# Nanobody variants against a NIPSNAP domain-containing protein

Target, a NIPSNAP domain-containing protein from Actinomycetes: MNVYLPGEGPGQKKRAGPVQEGGTLSSYMLAQLQLKYGFANLARYEAAMATVRELFESQGITLVAGTVTQVGPLYEAFNLWEIEDQGHLERALRSMMLGDPRALEAMGELDATVEHEQTRFLGSLAFAGSPNTA

Starting nanobody, numbered sequentially along the chain: QVQLVETGGGLVQPGGSLRLSCTASGYTSIFYEMNWVRQAPGKGLEWLSGISWTGDTTVYVDSVKGRFTISRDNAKNTLYLQMNSLQPDDTAVYFCARGWYYEEELIFDYWGQGTQVTVSS

Co-folded model of the target and the binder:
Amino acid sequence: MNVYLPGEGPGQKKRAGPVQEGGTLSSYMLAQLQLKYGFANLARYEAAMATVRELFESQGITLVAGTVTQVGPLYEAFNLWEIEDQGHLERALRSMMLGDPRALEAMGELDATVEHEQTRFLGSLAFAGSPNTA
Amino acid sequence: QVQLVETGGGLVQPGGSLRLSCTASGYTSIFYEMNWVRQAPGKGLEWLSGISWTGDTTVYVDSVKGRFTISRDNAKNTLYLQMNSLQPDDTAVYFCARGWYYEEELIFDYWGQGTQVTVSS
């Protein structure tokens, strides 16, 4: 089985291959989540996502924005993450799951609070620049 | 609660092809990987193939490399196994399974009911 364990030596920043024209542009993951209804459920979801954010940021994945829809579908959330590439995300997930009980707890809370998630991998368009650039 | 439902099994002649599908209902996300496992009559479970949530990483047991292709469509929460050049030894019940890593071991927490694939003349 070639599902590699992170056996992580030196982590190196790697970019996904060119996902659009231009130079070295940032890559992103956009998660669209339909939550179960209710303010208590939203609070539970937010607590789980705070943990996920902390764990992802320890792996170099930055939350650009975490949002809920104010006009439109109720209890719909969007999270925009900055990543190097999809491999970076996979290594981060493997690393987090190596015995960190906070990751397991967060997974369980997301199972309990989210109806479904749809995810997109995105690249910046040159006119826009980085969302985190001042 | 996650439910996995396999479809696409059936009877096929040697050399034929089938495409299996596994549709997930309930929450599945970037934390989970999807896998195909089979059980031939009177035999134990044999892991065949796995795919990362992103689809970037696919792995296969040697006996199916080149003949089987795993893929997924995350917009539909659906996992696929394209099986080509089927032989009688591929006769089995095929299961999809949701997995995740804990301490470097792949753990399967949800399984489908299975779909029968029979390869015979």
């Amino acid at each position: 089985m070639n599902v590699y364990l992170p056996g992580e030596g030196p982590g190196q920043k790697k970019r996904a291959g060119p996902v659009q024209e231009g130079g070295t542009l940032s890559s992103y993951m956009l998660a669209q989540l339909q939550l179960k209804y209710g303010f208590a459920n939203l609070a539970r979801y937010e607590a789980a996502m705070a943990t996920v954010r902390e764990l992802f940021e320890s792996q170099g994945i930055t939350l650009v924005a975490g949002t809920v829809t104010q006009v439109g579908p109720l209890y719909e959330a969007f999270n925009l993450w900055e990543i190097e590439d999809q491999g970076h995300l996979e290594r981060a997930l493997r690393s987090m799951m190596l015995g960190d009980p906070r990751a397991l707890e967060a997974m369980g809370e997301l199972d309990a609070t989210v109806e479904h998630e749809q995810t997109r991998f995105l690249g910046s368009l040159a006119f826009a620049g980085s969302p985190n650039t001042a | 609660q996650v439910q996995l439902v396999e479809t696409g099994g059936g009877l096929v002649q040697p050399g034929g092809s089938l495409r299996l599908s596994c549709t997930a209902s309930g929450y599945t996300s970037i934390f989970y990987e999807m896998n195909w496992v089979r059980q031939a009559p009177g035999k134990g479970l044999e892991w065949l193939s796995g795919i990362s949530w992103t689809g970037d990483t696919t792995v296969y047991v040697d006996s199916v490399k080149g003949r089987f292709t795993i893929s997924r469509d995350n917009a539909k929460n659906t996992l696929y196994l394209q099986m080509n050049s089927l032989q009688p030894d591929d006769t089995a019940v095929y299961f999809c399974a949701r997995g995740w890593y804990y301490e470097e071991e792949l753990i399967f927490d949800y399984w489908g009911q299975g779909t029968q694939v029979t390869v015979s003349s």

All structures and binding effects described here are computed predictions, not laboratory measurements.

## Mutant 1

The binder's Asp56, in CDR2, rests against target Gln86, close to Glu90. Does changing aspartate 56 to leucine make a better binder?

Yes, a far better one is predicted, and the change is kept. The binder shifts, and Leu56 touches both target residues. Removing a negative charge beside Glu90 probably relieves repulsion.

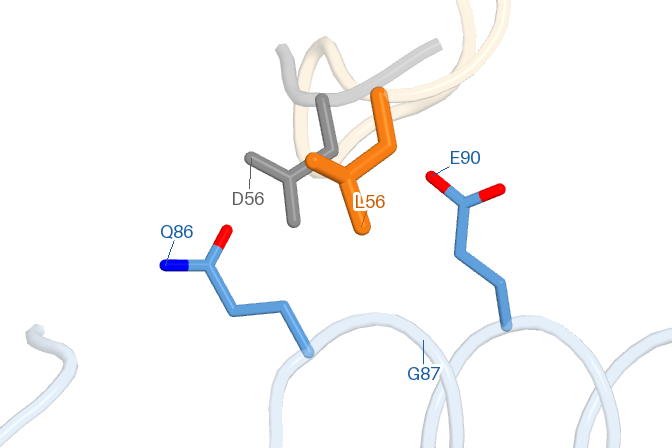
Aspartate 56 (gray) to leucine (orange), with target Gln86, Gly87 and Glu90 in blue. Here and below, any dashes link polar atoms that lie close in one sampled model; the description keeps to bonds found in a majority of the models.

## Mutant 2

Ser52, in CDR2, hydrogen-bonds to target Glu90. Before I order serine 52 to asparagine, tell me: does it hurt binding?

Yes, predicted binding suffers. Asn52 keeps the bond, but the binder moves and its Thr54 loses packing against target Gln86 and Glu90, suggesting little room for a larger side chain.

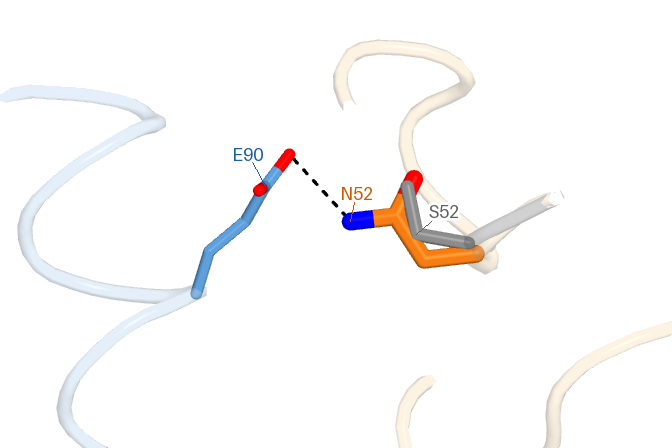
Serine 52 to asparagine, with target Glu90.

## Mutant 3

Leu56 lies against target Gln86 and Glu90. If leucine 56 were changed to histidine, would you expect a stronger or weaker binder?

Weaker, by prediction. His56 retains only the Glu90 contact, so a polar ring may fit this spot less well than an aliphatic side chain.

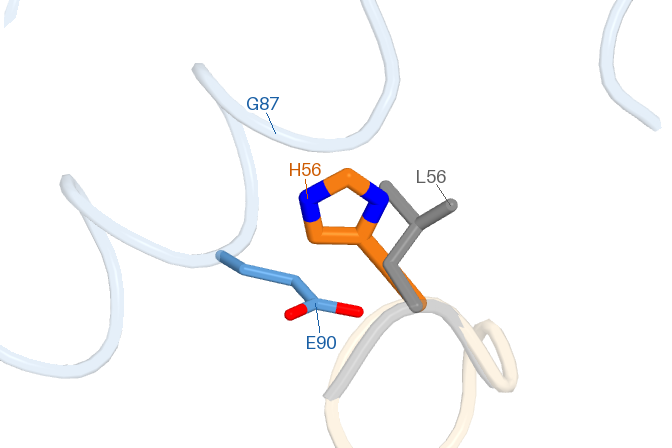
Leucine 56 to histidine, with target Gly87 and Glu90.

## Mutant 4

Tyr27, in CDR1, touches target Leu110, Asp111 and Val114 and hydrogen-bonds to Glu117. Thr54 and Leu56 both meet target Gln86 and Glu90, and Thr54 also reaches Phe121. Does a mutant with tyrosine 27 to asparagine, threonine 54 to serine and leucine 56 to tyrosine outperform the best design so far?

No, it is predicted to underperform badly. In a shifted pose, Tyr56 finds extra contacts, but Asn27 and Ser54 offer only hydrogen bonds, to target Asp111 and Glu90 respectively. Lost packing is a plausible cause, though no single change can be blamed.

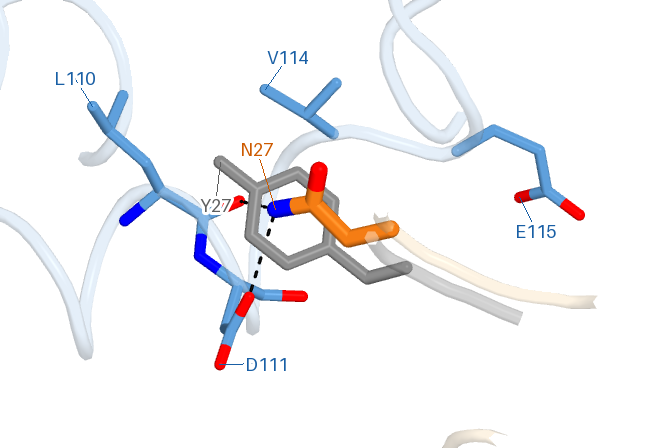
Tyrosine 27 to asparagine, with target Leu110, Asp111, Val114 and Glu115.

## Mutant 5

Ile30, in CDR1, nestles among target Met29, Phe56, Leu89 and Leu93. In CDR3, Tyr101 touches target Arg94, and Tyr102 touches target Leu104. Do isoleucine 30 to alanine, tyrosine 101 to leucine and tyrosine 102 to phenylalanine make a better binder?

No, a far worse one is predicted, with no reliable placement on the target. Alanine may leave the hydrophobic patch underfilled, but either tyrosine change could also matter.

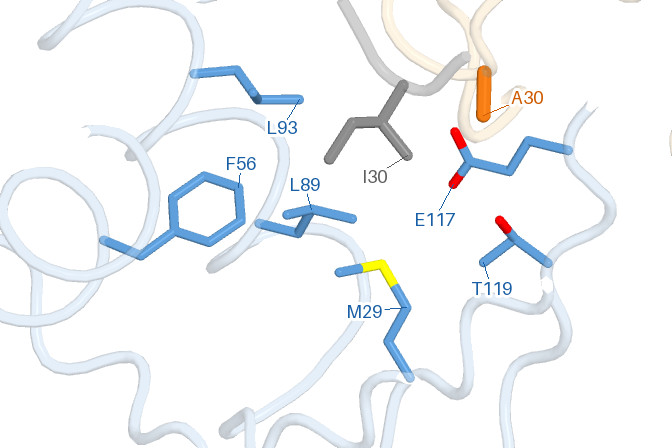
Isoleucine 30 to alanine, with target Met29, Phe56, Leu89 and Leu93.

## Mutant 6

Leu56 contacts target Gln86 and Glu90, while Tyr101 leans on target Arg94. Before I order leucine 56 to glycine with tyrosine 101 to methionine, does the pair hurt binding?

Yes, computed binding suffers greatly. The pose is too uncertain to read contacts from, so the loss could stem from either change or both.

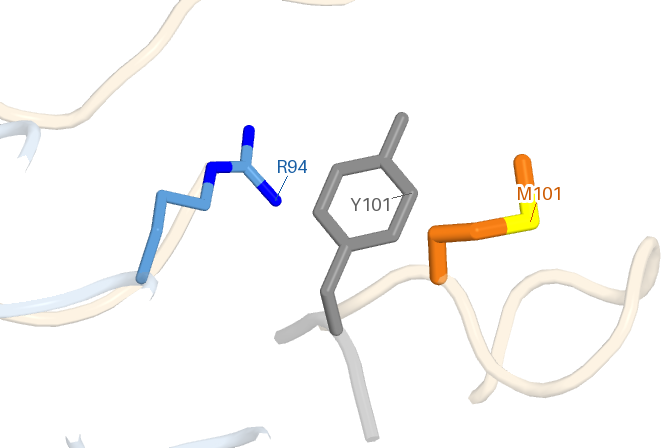
Tyrosine 101 to methionine, with target Arg94.

## Mutant 7

Phe31, in CDR1, presses against target Leu93 and Met107. With phenylalanine 31 to leucine, would you call the binder stronger or weaker?

Much weaker in the prediction, which settles on no dependable pose. Leucine is also hydrophobic, so the ring's size or shape probably matters.

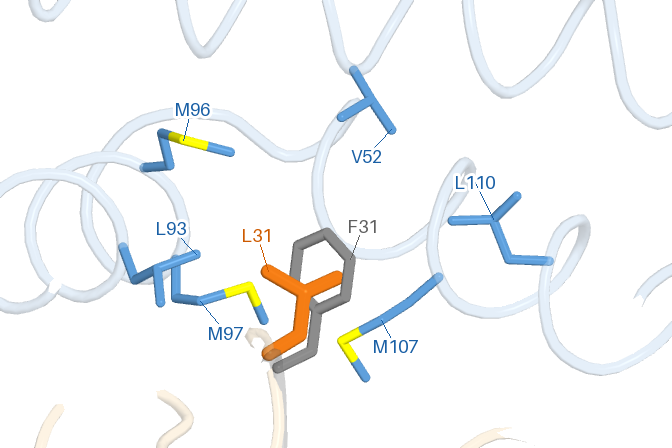
Phenylalanine 31 to leucine, with target Val52, Leu93, Met96 and Met107.

## Mutant 8

Trp53, in CDR2, lies on the target's strand residues Thr119 and Phe121, and Leu56 on its Gln86 and Glu90. Does combining tryptophan 53 to tyrosine with leucine 56 to valine outperform the best design so far?

Yes, it is predicted to, and both changes carry forward. Each smaller residue keeps the same partners, while Phe31 gains target Val52 and Trp100 gains target Leu104. The pair may let other loops sit more snugly.

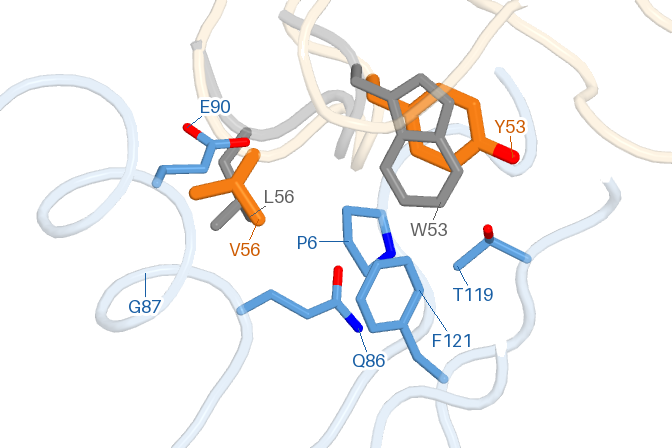
Tryptophan 53 to tyrosine and leucine 56 to valine, with target Gln86, Glu90, Thr119 and Phe121.

## Mutant 9

Tyr101 rests on target Arg94. Does tyrosine 101 to phenylalanine improve the binder?

No, modelled binding is far worse. Phe101 meets target Val3 instead, and the repositioned binder's Ile30 loses target Phe56, Leu89 and Leu93. Only a hydroxyl is removed, so that group probably helps hold the binder's orientation.

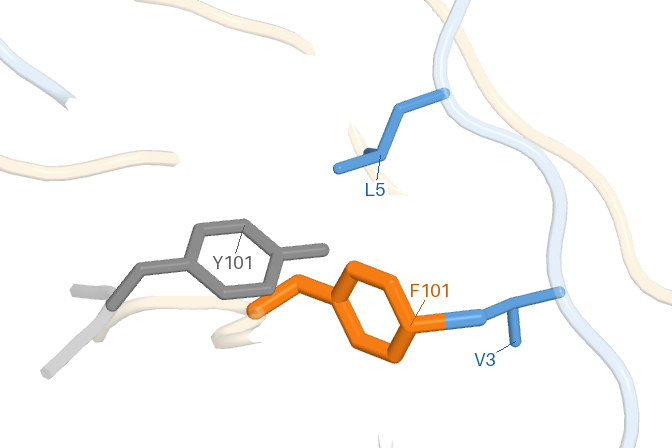
Tyrosine 101 to phenylalanine, with target Val3 and Leu5.

## Mutant 10

Tyr27 touches target Leu110, Asp111, Val114 and Glu117, and Phe31 touches target Val52, Leu93, Met107 and Leu110. Glu103, in CDR3, shares a backbone hydrogen bond with target Met97. Before I order tyrosine 27 to phenylalanine, phenylalanine 31 to glycine and glutamate 103 to alanine, do they hurt binding?

Yes, predicted binding suffers severely. The binder shifts, Phe27 and Gly31 only graze the target, and Ala103 makes no lasting contact. Losing the ring at 31 may contribute, since leucine there is already costly.

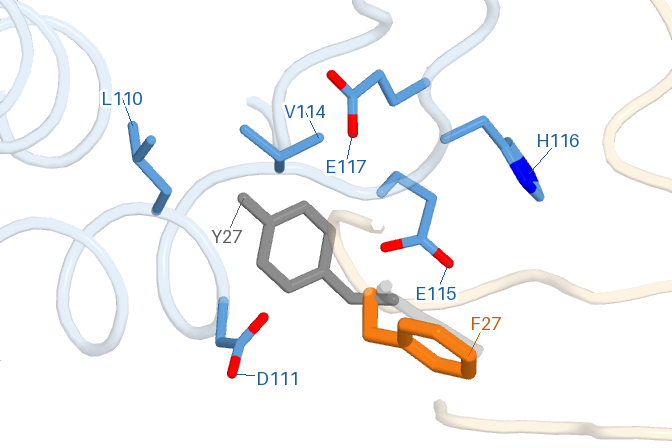
Tyrosine 27 to phenylalanine, with target Leu110, Asp111, Val114 and Glu117.

## Mutant 11

Tyr27 lies against target Leu110, Asp111, Val114 and Glu117. Val56 meets target Gln86 and Glu90, and CDR3's Trp100 meets target Leu104 and Met107. Would tyrosine 27 to arginine, valine 56 to isoleucine and tryptophan 100 to tyrosine give a stronger or weaker binder?

Stronger, as computed, and all three are kept. In an adjusted pose, Arg27 forms salt bridges with target Asp111 and Glu117 while still touching Leu110 and Val114. Ile56 keeps valine's partners, and Tyr100 adds target Met97. Charge pairing is a plausible contributor, but its share is not isolated.

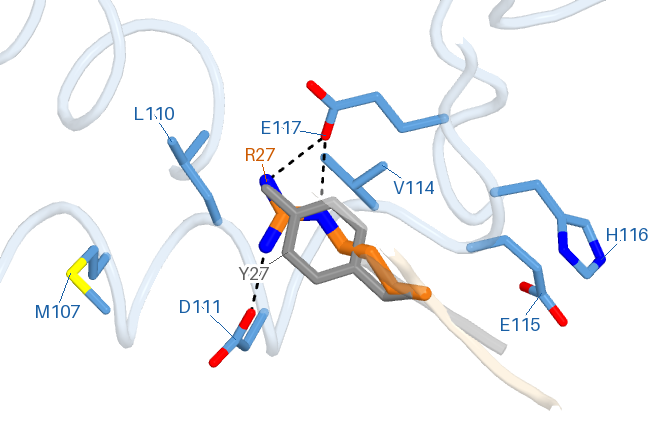
Tyrosine 27 to arginine, with target Leu110, Asp111, Val114 and Glu117.

## Mutant 12

Ile56 sits against target Gln86 and Glu90. Does the isoleucine 56 to leucine mutant outperform the best design so far?

No, they are predicted to perform alike, so isoleucine stays. Despite a shift in pose, leucine touches the same residues, suggesting that either branching pattern fits.

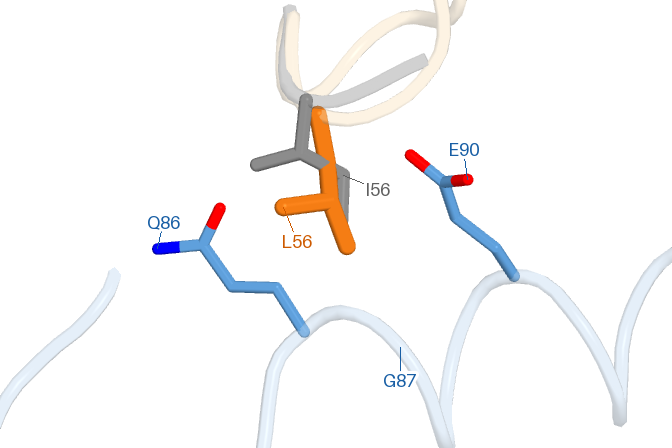
Isoleucine 56 to leucine, with target Gln86, Gly87 and Glu90.

## Mutant 13

Ser29, in CDR1, brushes target Glu117. Thr54 touches target Gln86 and Phe121 and hydrogen-bonds to Glu90, while Tyr102 covers target Met97 and Leu104. Before I order serine 29 to asparagine, threonine 54 to asparagine and tyrosine 102 to valine, do they hurt binding?

Yes, expected binding falls sharply, and no trustworthy pose emerges. Asparagine may fit poorly at 54, or valine may lack tyrosine's reach, but there are no contacts to confirm either idea.

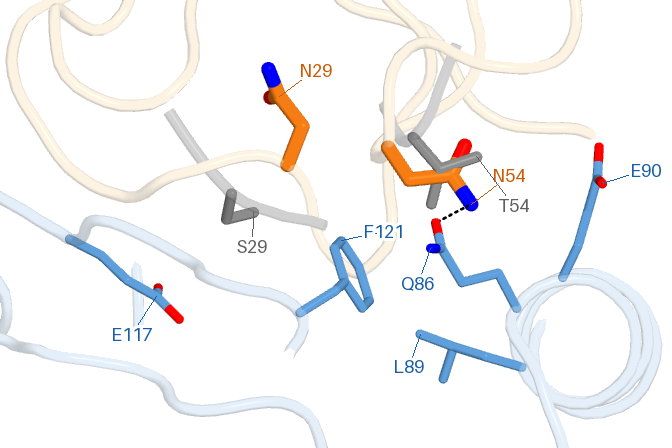
Serine 29 and threonine 54 to asparagine, with target Gln86, Glu90, Glu117 and Phe121.

## Mutant 14

Ile30 contacts target Met29, Phe56, Leu89, Leu93 and Thr119. After isoleucine 30 to leucine, would you call the binder stronger or weaker?

Far weaker, by prediction. Leu30 holds on to only Met29 and Leu93. The two side chains are isomers, so this hydrophobic patch appears to select for shape.

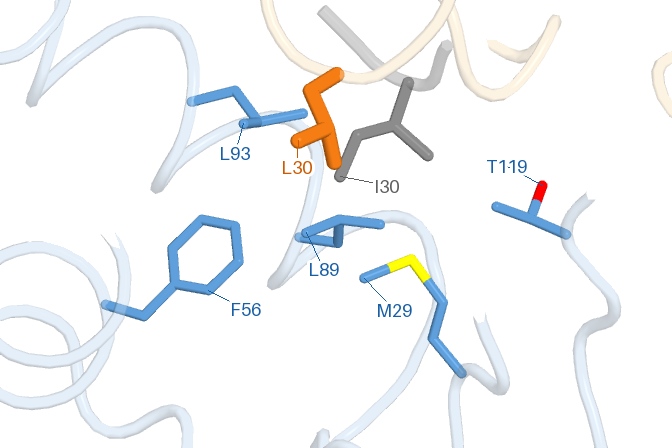
Isoleucine 30 to leucine, with target Met29, Phe56, Leu89, Leu93 and Thr119.

## Mutant 15

Val59, in CDR2, and Tyr101 both touch target Tyr4. Tyr101 also hydrogen-bonds to target Arg94, and Tyr102 lies on target Met97 and Leu104. Does a mutant with valine 59 to tryptophan, tyrosine 101 to phenylalanine and tyrosine 102 to glycine outperform the best design so far?

No, it underperforms in the prediction. The binder moves, and all three new residues merely skim the target. Phe101 probably contributes, given its earlier effect alone.

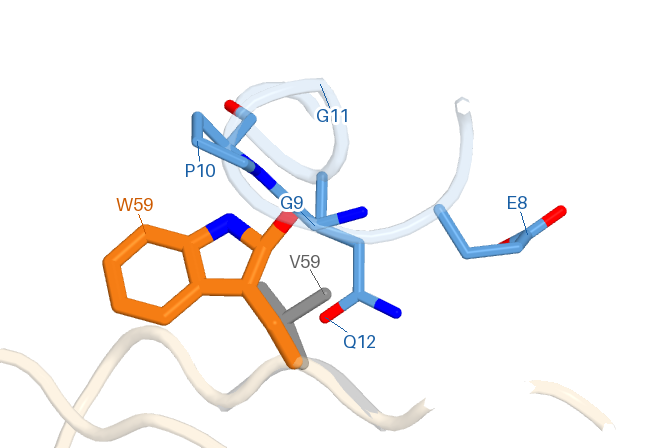
Valine 59 to tryptophan, with target Glu8 through Gln12.

## Mutant 16

Ser52 forms a hydrogen bond with target Glu90. Does serine 52 to arginine make a better binder?

No, a worse one is predicted. Arg52 gains a salt bridge to Glu90 but approaches the target's positive Arg94, and Ile56 loses its Glu90 contact. Repulsion and bulk may outweigh the new pairing.

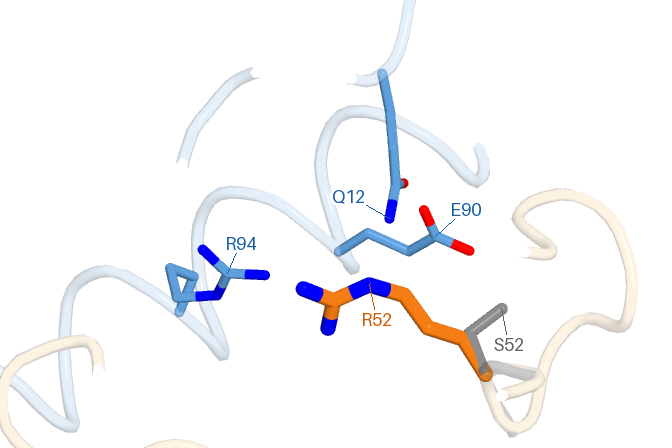
Serine 52 to arginine, with target Gln12, Glu90 and Arg94.

## What the target wants from a binder

The best design overall is mutant 11: QVQLVETGGGLVQPGGSLRLSCTASGRTSIFYEMNWVRQAPGKGLEWLSGISYTGITTVYVDSVKGRFTISRDNAKNTLYLQMNSLQPDDTAVYFCARGYYYEEELIFDYWGQGTQVTVSS

It differs from the start by Arg27, Tyr53, Ile56 and Tyr100 and is predicted to bind far better, with moderate confidence in the modelled interface.

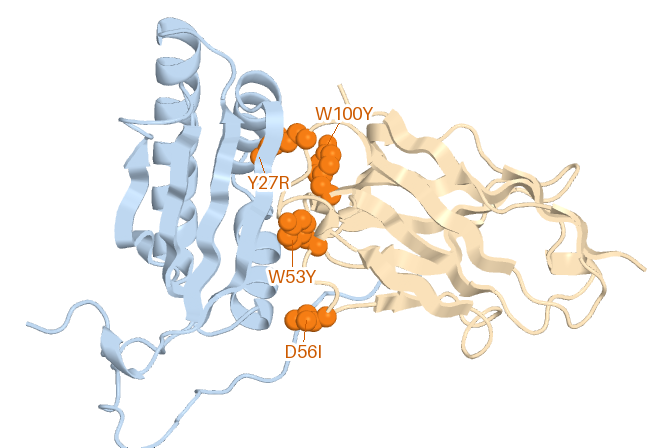
The final complex, with the target pale blue, the binder pale orange and side chains that differ from the start as orange spheres.

The predictions favor Ile30 and Phe31 on the hydrophobic helical surface around target Leu93, where even leucine substitutes poorly for either. They also favor Tyr101, hydroxyl included, beside target Arg94. Tyr100 and Tyr102 cover target Met97 and Leu104, and Tyr53 covers target Thr119 and Phe121, though these three positions are only changed in combinations.

Around target Glu90, the favored design uses small hydrogen-bonding residues (Ser52, Thr54 and Thr57) and an aliphatic one at 56, where isoleucine and leucine fare alike. Target Asp111 and Glu117 pair with Arg27, and the binder's Tyr32 and Arg98 also engage Asp111.

The predictions argue against aspartate or histidine at 56, asparagine or arginine at 52, and even conservative changes at 30, 31 and 101.